The surface this binder covers on the ribonuclease P protein component from Chloroflexota is rich in arginine. It takes in the N-terminal segment and a short helix after it, part of a strand, and one face of a longer helix, with small nonpolar patches among the charges.

Target sequence: MKRAYRLRTPEQYQRVRRDGRTWDAGMLMLNAAPNRRRISRCGFIVAKRLGGAVVRNRIRRRVREAVRLLYPQIAPGWDMVFIARSPALAEIAFPQLQALVQRLLQRAGVVQGAVSETPDKD

Starting design, a helical minibinder of 90 residues: QNFVEELEDFFIDMYYDLKIGKSDMESALEDMKELLMVEFGVSEKIAEDFIKKLKKILEKAEKNGFSLSEEEVEEVAELLKKVEEKRKKQ

Backbone model:
Amino acid sequence: MKRAYRLRTPEQYQRVRRDGRTWDAGMLMLNAAPNRRRISRCGFIVAKRLGGAVVRNRIRRRVREAVRLLYPQIAPGWDMVFIARSPALAEIAFPQLQALVQRLLQRAGVVQGAVSETPDKD
Amino acid sequence: QNFVEELEDFFIDMYYDLKIGKSDMESALEDMKELLMVEFGVSEKIAEDFIKKLKKILEKAEKNGFSLSEEEVEEVAELLKKVEEKRKKQ
């Protein structure tokens, strides 16, 4: 995924936390806020409790790849943070991971033509 | 590309945990060192040299409530590029 499509600073992540809404799919959460750009940007967080550094990096890599493949479906103008909540994300079949990400994107209304569902958390 | 991108992502995640108090400096630096050595095959000497430099950056950031600018993130990325170059020569 190109650097232009990435949240790259802690302050960018904090803004999404402050201004955004959260959708929860158990193993993975999405926090999303509108931005004023012509592109959407993605960030990734893997909870420290999920494992050692190598395991957490594997989870991050898999979630990022799933989001990269779905990026063409994402409407412009969104800053999004994907938050991993389960170590199972390191092991589930990749099509299942991709379906999980797609469901979160659809619920959040960030896919072109989608209607946002009520967020699970503010 | 993959090396710097993956480690930059890990750094930002680690930094967020430091900012919100879910980790501490020593643990975060050890996690980064472990990742460099175990996942990416960086020698301990090269990893330790990077960790010393990273620690100085984080100590300055700690004094400012763990606020990092894009320029400081780029500084970490440049250090990682140098680590990748040294790894290729080892």
């Amino acid at each position: 995924m190109k650097r232009a499509y990435r949240l790259r600073t802690p302050e960018q992540y904090q803004r999404v936390r402050r201004d955004g809404r959260t959708w929860d799919a158990g193993m993975l959460m999405l926090n999303a806020a509108p931005n004023r750009r012509r592109i959407s940007r993605c960030g990734f967080i893997v909870a420290k409790r999920l494992g050692g550094a190598v395991v957490r990096n594997r989870i991050r890599r898999r979630v990022r790849e799933a989001v990269r493949l779905l990026y063409p479906q994402i409407a412009p103008g969104w800053d999004m943070v994907f938050i991993a909540r389960s170590p199972a994300l390191a092991e589930i079949a990749f099509p299942q991971l991709q379906a999980l990400v797609q469901r979160l994107l659809q619920r959040a209304g960030v896919v072109q033509g989608a209607v946002s569902e009520t967020p699970d958390k503010d | 590309q993959n090396f710097v991108e993956e480690l930059e992502d890990f750094f930002i995640d680690m930094y967020y945990d430091l900012k919100i108090g879910k980790s501490d400096m020593e643990s975060a630096l050890e996690d980064m060192k472990e990742l460099l050595m175990v996942e990416f095959g960086v020698s301990e000497k090269i990893a330790e040299d990077f960790i010393k430099k990273l620690k100085k950056i984080l100590e300055k950031a700690e004094k400012n409530g763990f606020s990092l600018s894009e320029e400081e993130v780029e500084e970490v990325a440049e250090l990682l590029k140098k680590v990748e170059e040294k790894r290729k020569k080892q």

All the structures and binding effects here come from computation, and none has been measured. Each candidate mutates the best binder so far, the incumbent, and is judged against it.

The Glu70 to Leu variant is predicted to lose affinity. In the starting design, Glu70 on helix 4 lies against target Thr9 and hydrogen bonds to target Gln12. A leucine side chain cannot make that bond, which may contribute, but the variant cannot be placed reliably on the target. Glu70 stays.

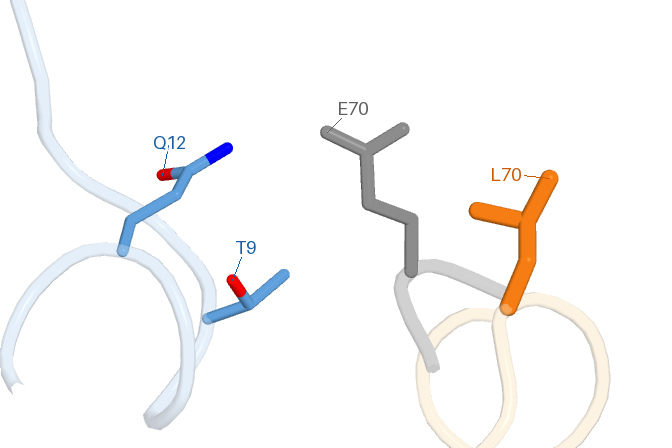
Glu70 to Leu overlaid on the earlier pose, with the old side chain gray, the new one orange, and target Thr9 and Gln12 blue. Dashes in these pictures mark polar contacts in a single prediction; a bond that most other predictions lack is treated as absent in the text.

Asp9 to Gln together with Phe10 to Asp is computed to be affinity-reducing. On helix 1, Asp9 forms salt bridges with target Arg6 and Arg64, while Phe10 rests on target Ala53. The pair removes a well-placed charge and a nonpolar contact at once. With no dependable model of the complex, neither mutation can be singled out, and both are dropped.

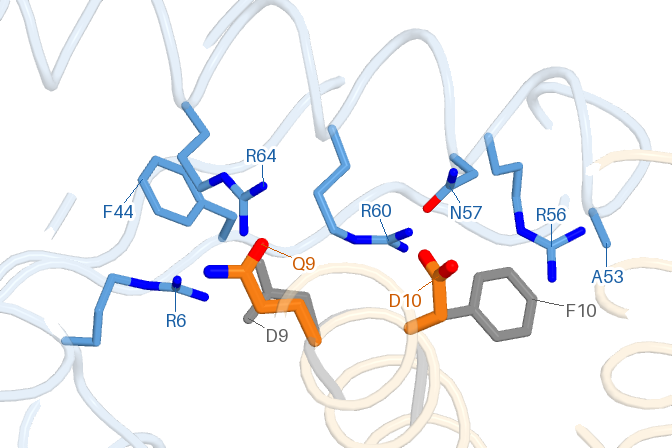
Asp9 to Gln and Phe10 to Asp overlaid on the earlier pose, near target Arg6, Ala53, Arg60 and Arg64.

According to the structural model, Glu6 to Gly decreases binding, so it is rejected. Glu6, on helix 1, hydrogen bonds to target Asn57 and pairs with target Arg61. The new binding geometry is uncertain, but glycine has no side chain to offer either partner and may also loosen the helix.

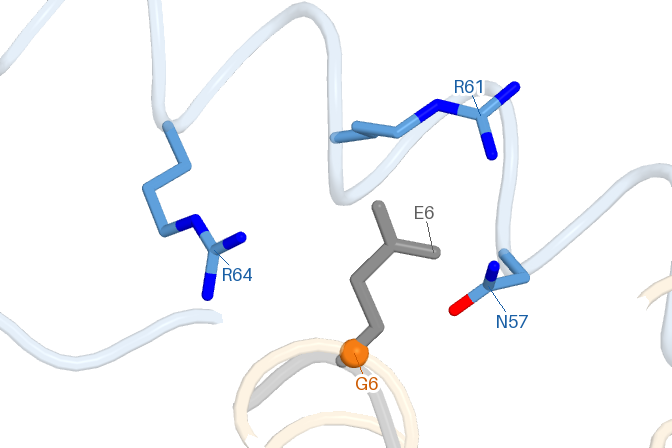
Glu6 to Gly overlaid on the earlier pose, with target Asn57, Arg61 and Arg64.

Glu6 to Asp plus Ala77 to Val, set against the incumbent, gives the predicted advantage to the variant. The shorter acid loses the hydrogen bond to target Asn57 but now bridges target Arg64 as well as Arg61. On helix 4, valine settles against target Arg3, which alanine only grazed. Binder Glu5 also gains a hydrogen bond to the backbone of target Met1. Either mutation could be responsible, and both are carried forward.

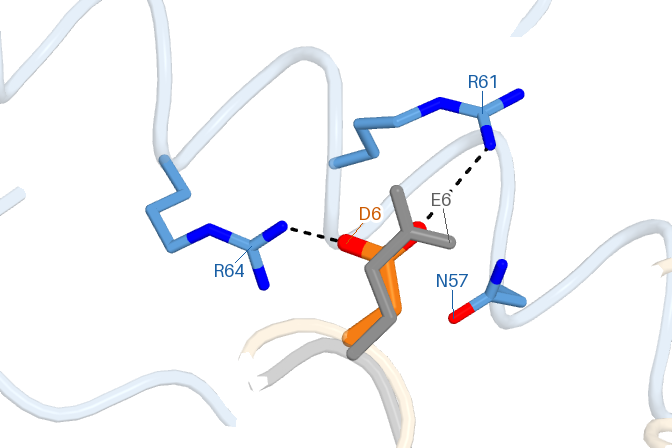
Glu6 to Asp, with target Asn57, Arg61 and Arg64.

If Leu35 to Pro is introduced, binding is expected to weaken sharply. Leu35, on helix 2, covers target Ala53, Val54 and Asn57. Proline lacks both leucine's reach and the backbone NH that a helix needs, so it probably damages the contact and its support together. No trustworthy complex emerges, and Leu35 stays.

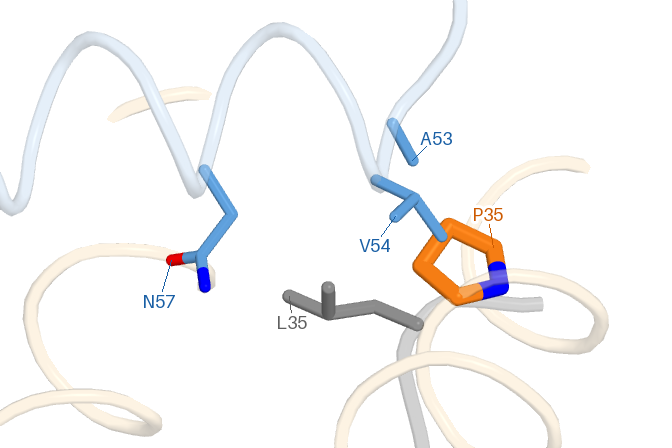
Leu35 to Pro overlaid on the earlier pose, with target Ala53, Val54 and Asn57.

With Glu70 to Gln, the binder is predicted to hold the target far less avidly. In this incumbent, Glu70 hydrogen bonds to target Gln12, which glutamine could in principle do too. Losing a negative charge near a basic surface may matter, but the variant's placement is unreliable and the contacts do not explain so large a drop. The incumbent stands.

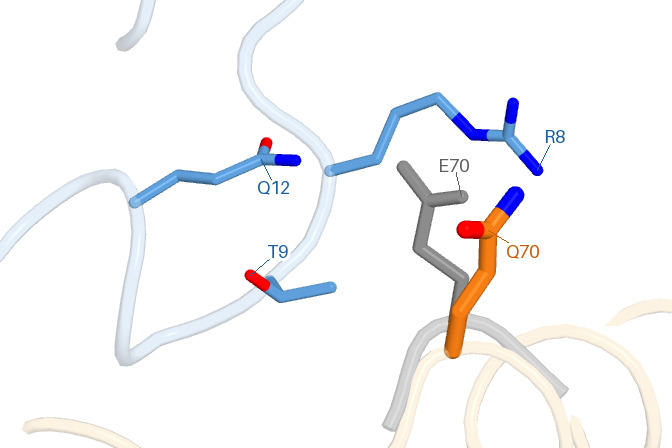
Glu70 to Gln, with target Arg8, Thr9 and Gln12.

The Phe10 to Thr variant keeps about the same predicted affinity. The ring's contact with target Ala53 gives way to hydrogen bonds with target Asn57 and Arg60. This looks like an even trade at a spot with both polar and nonpolar neighbours. A tie does not displace the incumbent, so Phe10 remains.

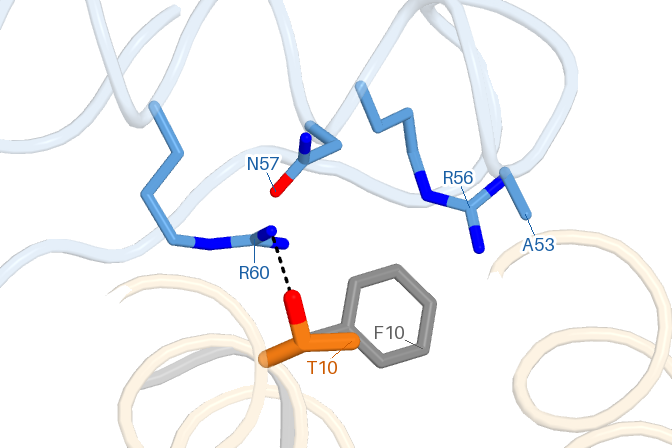
Phe10 to Thr, with target Ala53, Arg56, Asn57 and Arg60.

Gln1 to Ala is computed to be affinity-neutral and is not kept. At the binder's N-terminus, glutamine only brushes target Arg61, and alanine finds no lasting partner, so there is presumably little to lose. The hydrogen bond from binder Ser23 to target Lys48 also disappears without evident cost.

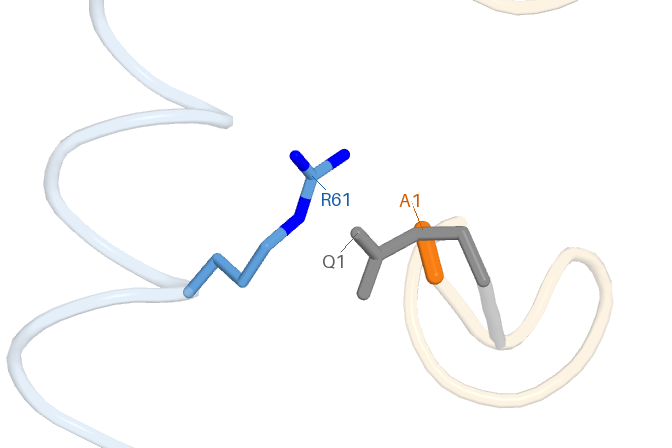
Gln1 to Ala, with target Arg61.

According to the model, Asp9 to Gly with Phe10 to Tyr greatly decreases binding. Glycine forfeits the salt bridges to target Arg6 and Arg64 and may destabilize helix 1, while tyrosine adds a hydroxyl to the ring beside target Ala53. Both candidates that remove Asp9 have lost, which makes the acid a suspect. Each also changes position 10, however, and neither gives a reliable complex. The pair is discarded.

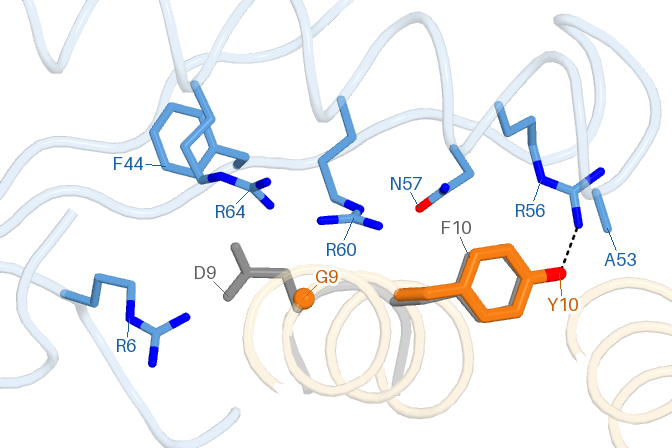
Asp9 to Gly and Phe10 to Tyr, near target Arg6, Ala53, Arg60 and Arg64.

Asp17 to Met versus the incumbent is a large predicted win for the variant. The aspartate, on helix 1, makes only glancing contact with target Lys48, whereas methionine reaches Ile45 on the target's strand. A flexible nonpolar side chain probably suits this patch better than an acid without a firm partner. Elsewhere, binder Asp6 gains a hydrogen bond to target Asn57, and binder Glu8 loses a salt bridge to target Arg8. Met17 joins the incumbent.

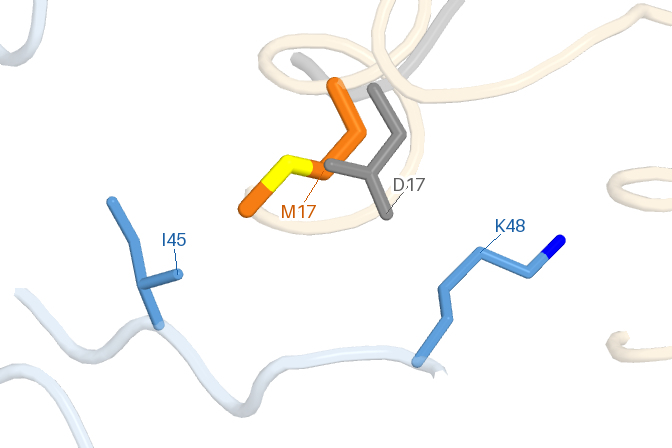
Asp17 to Met, with target Ile45 and Lys48.

If Glu70 is shortened to Asp, modelled binding stays about the same. By now Glu70 has a salt bridge to target Arg8 alongside its contacts with target Thr9 and Gln12, and aspartate retains only a faint touch on Thr9. Those interactions seem dispensable here, or are offset as binder Ile12 meets target Pro10. Glu70 is retained.

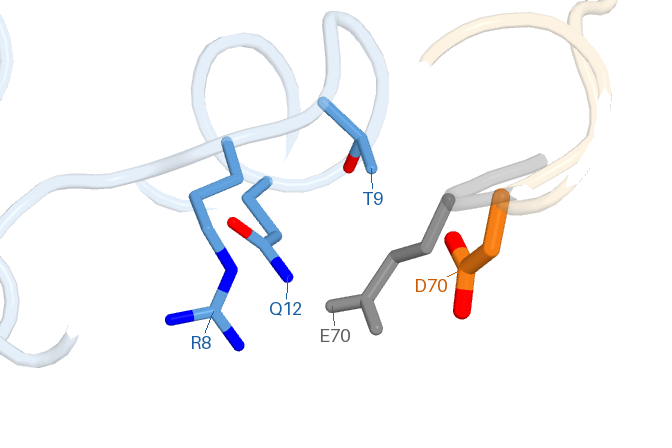
Glu70 to Asp, with target Arg8, Thr9 and Gln12.

With Phe10 to Met and Phe40 to Ser, the binder is expected to bind much less avidly. Methionine only skims target Ala53 and its neighbours, and serine on helix 2 loses the ring's marginal contact with target Asn57 and Arg61. Binder Glu5 also lets go of target Arg6 and Arg64. Since threonine is tolerated at position 10, Phe40 may be supporting the binder's own fold, but its effect is not isolated. Neither mutation is kept.

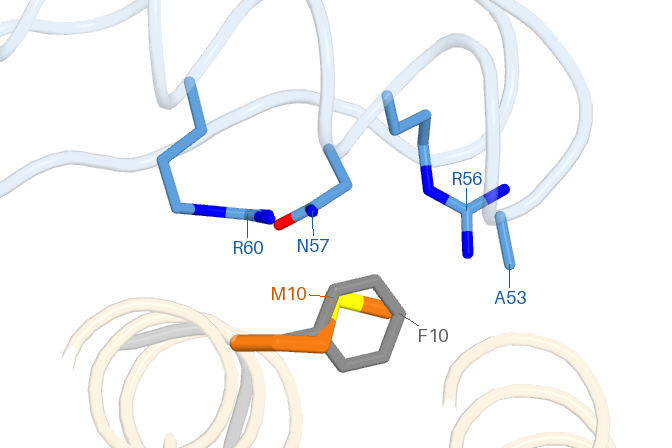
Phe10 to Met, with target Ala53, Arg56, Asn57 and Arg60.

The Tyr15 to Val variant gains predicted affinity. Both side chains sit against target Pro10 from helix 1, so the differences lie around them: binder Ile12 now reaches Pro10 too, and binder Lys19 meets target Gln14. The smaller residue may let the helix seat more closely, outweighing the contacts lost from binder Glu5 to target Arg6 and from binder Leu35 to target Val54. Val15 is carried forward.

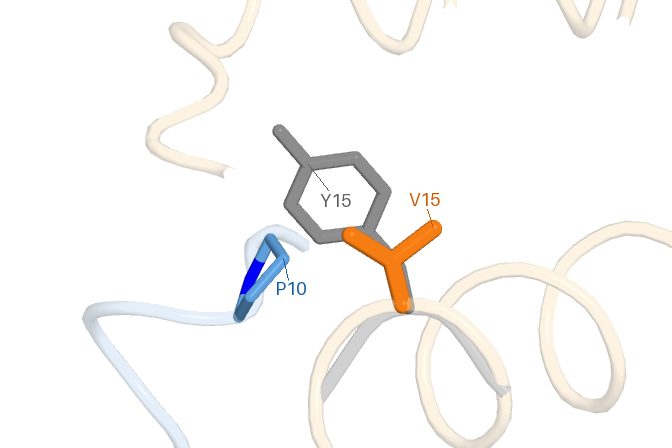
Tyr15 to Val, with target Pro10.

Glu70 to Gln, tried on this newer incumbent, is computed to be affinity-neutral and is not adopted. The salt bridge to target Arg8 goes, leaving only light contact with target Thr9 and Gln12. The same mutation was very costly earlier. Perhaps Met17 and Val15 make the interface less dependent on this position, a reminder that a mutation's effect depends on its background.

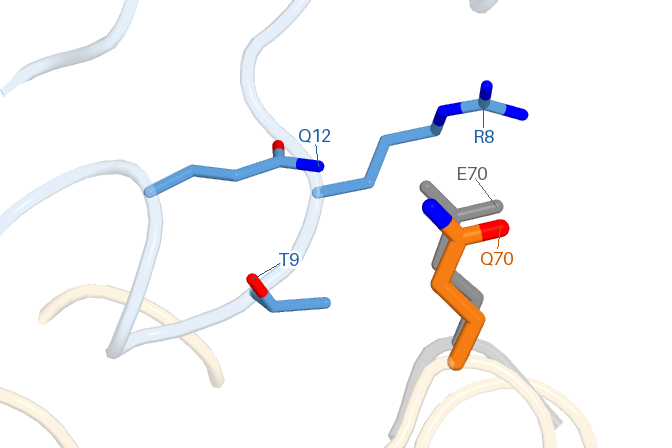
Glu70 to Gln, with target Arg8, Thr9 and Gln12.

In the structural model, Glu34 to Val leaves binding essentially unaffected. Glutamate on helix 2 leans on target Ala53, which the shorter valine hardly reaches, while binder Leu35 regains target Val54. The small packing changes may cancel, and Glu34 stays.

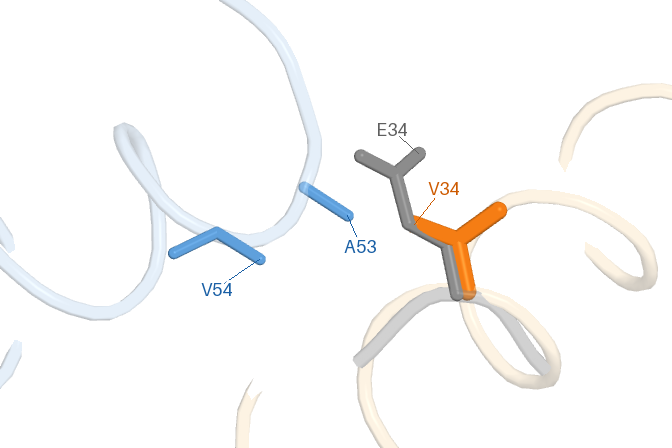
Glu34 to Val, with target Ala53 and Val54.

Leu68 to Phe against the incumbent is a predicted tie. From the loop before helix 4, either residue covers target Pro10. The variant adds a backbone hydrogen bond to target Glu11 and restores the bridge from binder Glu5 to target Arg6, but binder Glu8 loses its packing against target Arg3. The ring brings no apparent net benefit and is not kept.

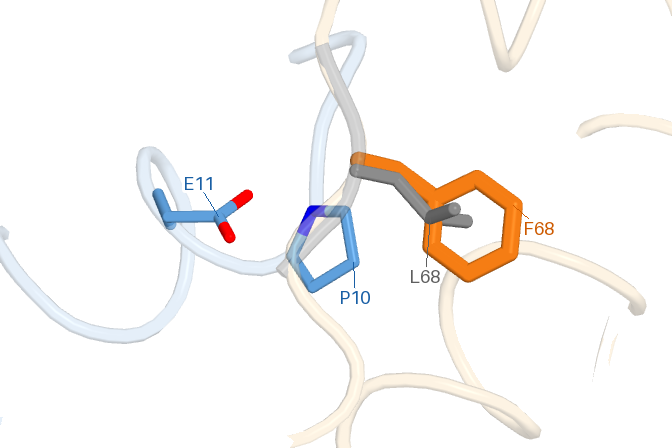
Leu68 to Phe, with target Pro10 and Glu11.

If Leu68 to Met is introduced instead, binding is again expected to hold steady. Methionine also lies on target Pro10, with the same backbone bond to target Glu11 and the same loss of packing at target Arg3. The position seems to accept various sizeable nonpolar side chains, and leucine remains.

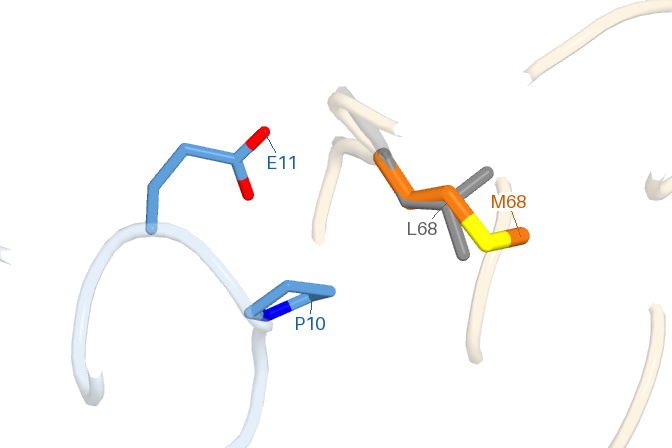
Leu68 to Met, with target Pro10 and Glu11.

With Ala28 to Asp, the binder is predicted to bind much as before. Alanine on helix 2 scarcely contacts target Lys48, and aspartate makes a salt bridge to it. That lysine already pairs with binder Asp31, so another acid may add little. Binder Met17 also slips off target Ile45, although binder Tyr16 and Leu35 gain some packing. Ala28 stays.

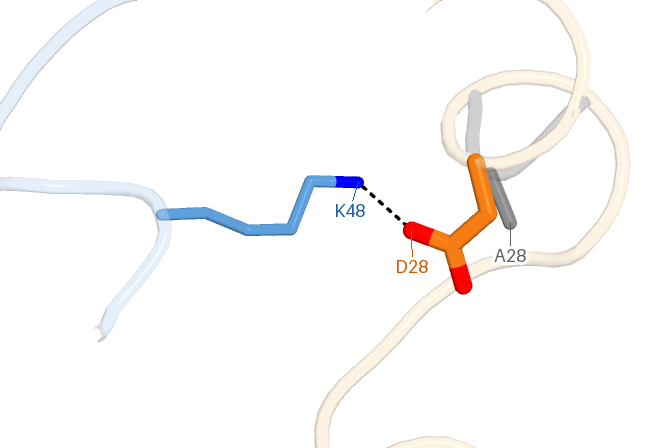
Ala28 to Asp, with target Lys48.

The Tyr16 to Gln variant loses predicted affinity and is rejected. From helix 1, tyrosine spans target Tyr13, Gln14 and Ile45, whereas glutamine only brushes target Pro10, Tyr13 and Gln14. Binder Met17 shifts from target Ile45 to Lys48, and binder Ile12 leaves target Pro10. The broad ring probably fills this patch and helps position its neighbours as well.

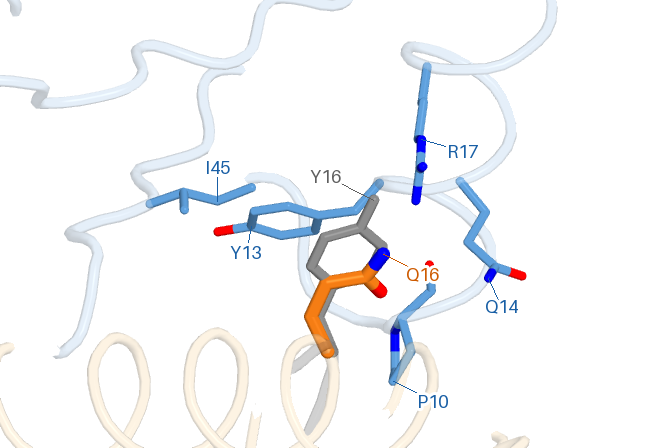
Tyr16 to Gln, with target Pro10, Tyr13, Gln14, Arg17 and Ile45.

The best design overall carries Glu6 to Asp, Tyr15 to Val, Asp17 to Met and Ala77 to Val. It is predicted to bind far better than the start, and its interface is modelled with confidence.

Final sequence: QNFVEDLEDFFIDMVYMLKIGKSDMESALEDMKELLMVEFGVSEKIAEDFIKKLKKILEKAEKNGFSLSEEEVEEVVELLKKVEEKRKKQ

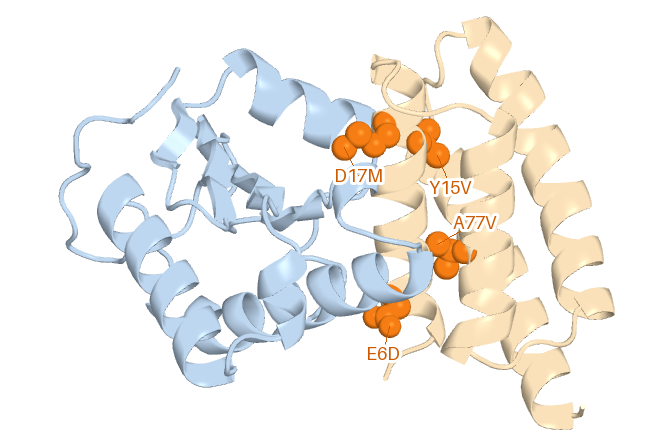
The final complex, with the target pale blue, the binder pale orange, and side chains that differ from the start as orange spheres.

For this target, the predictions favor a helix 1 that combines well-placed acids with nonpolar packing. Binder Asp6 pairs with target Arg61 and Arg64, and binder Asp9 with target Arg6 and Arg64. Binder Glu5, Glu8 and Asp13 extend that network, though they are never mutated here. Further along the helix, the preferred residues are a compact valine at 15 against target Pro10, an aromatic ring at 16 across target Tyr13, Gln14 and Ile45, and methionine at 17 on that same isoleucine. Binder Leu35 on helix 2 and a sizeable nonpolar residue at 68 cover the flanking patches.

The predictions argue against glycine in place of the helix 1 acids, proline at 35, glutamine at 16, and replacing Phe10 and Phe40 together. Glutamate is the safest choice at 70, where tolerance varies with the rest of the binder. An extra salt bridge or hydrogen bond does not by itself improve predicted binding: even on this basic surface, the largest computed gain comes from exchanging a poorly engaged acid for a side chain that reaches a nonpolar patch.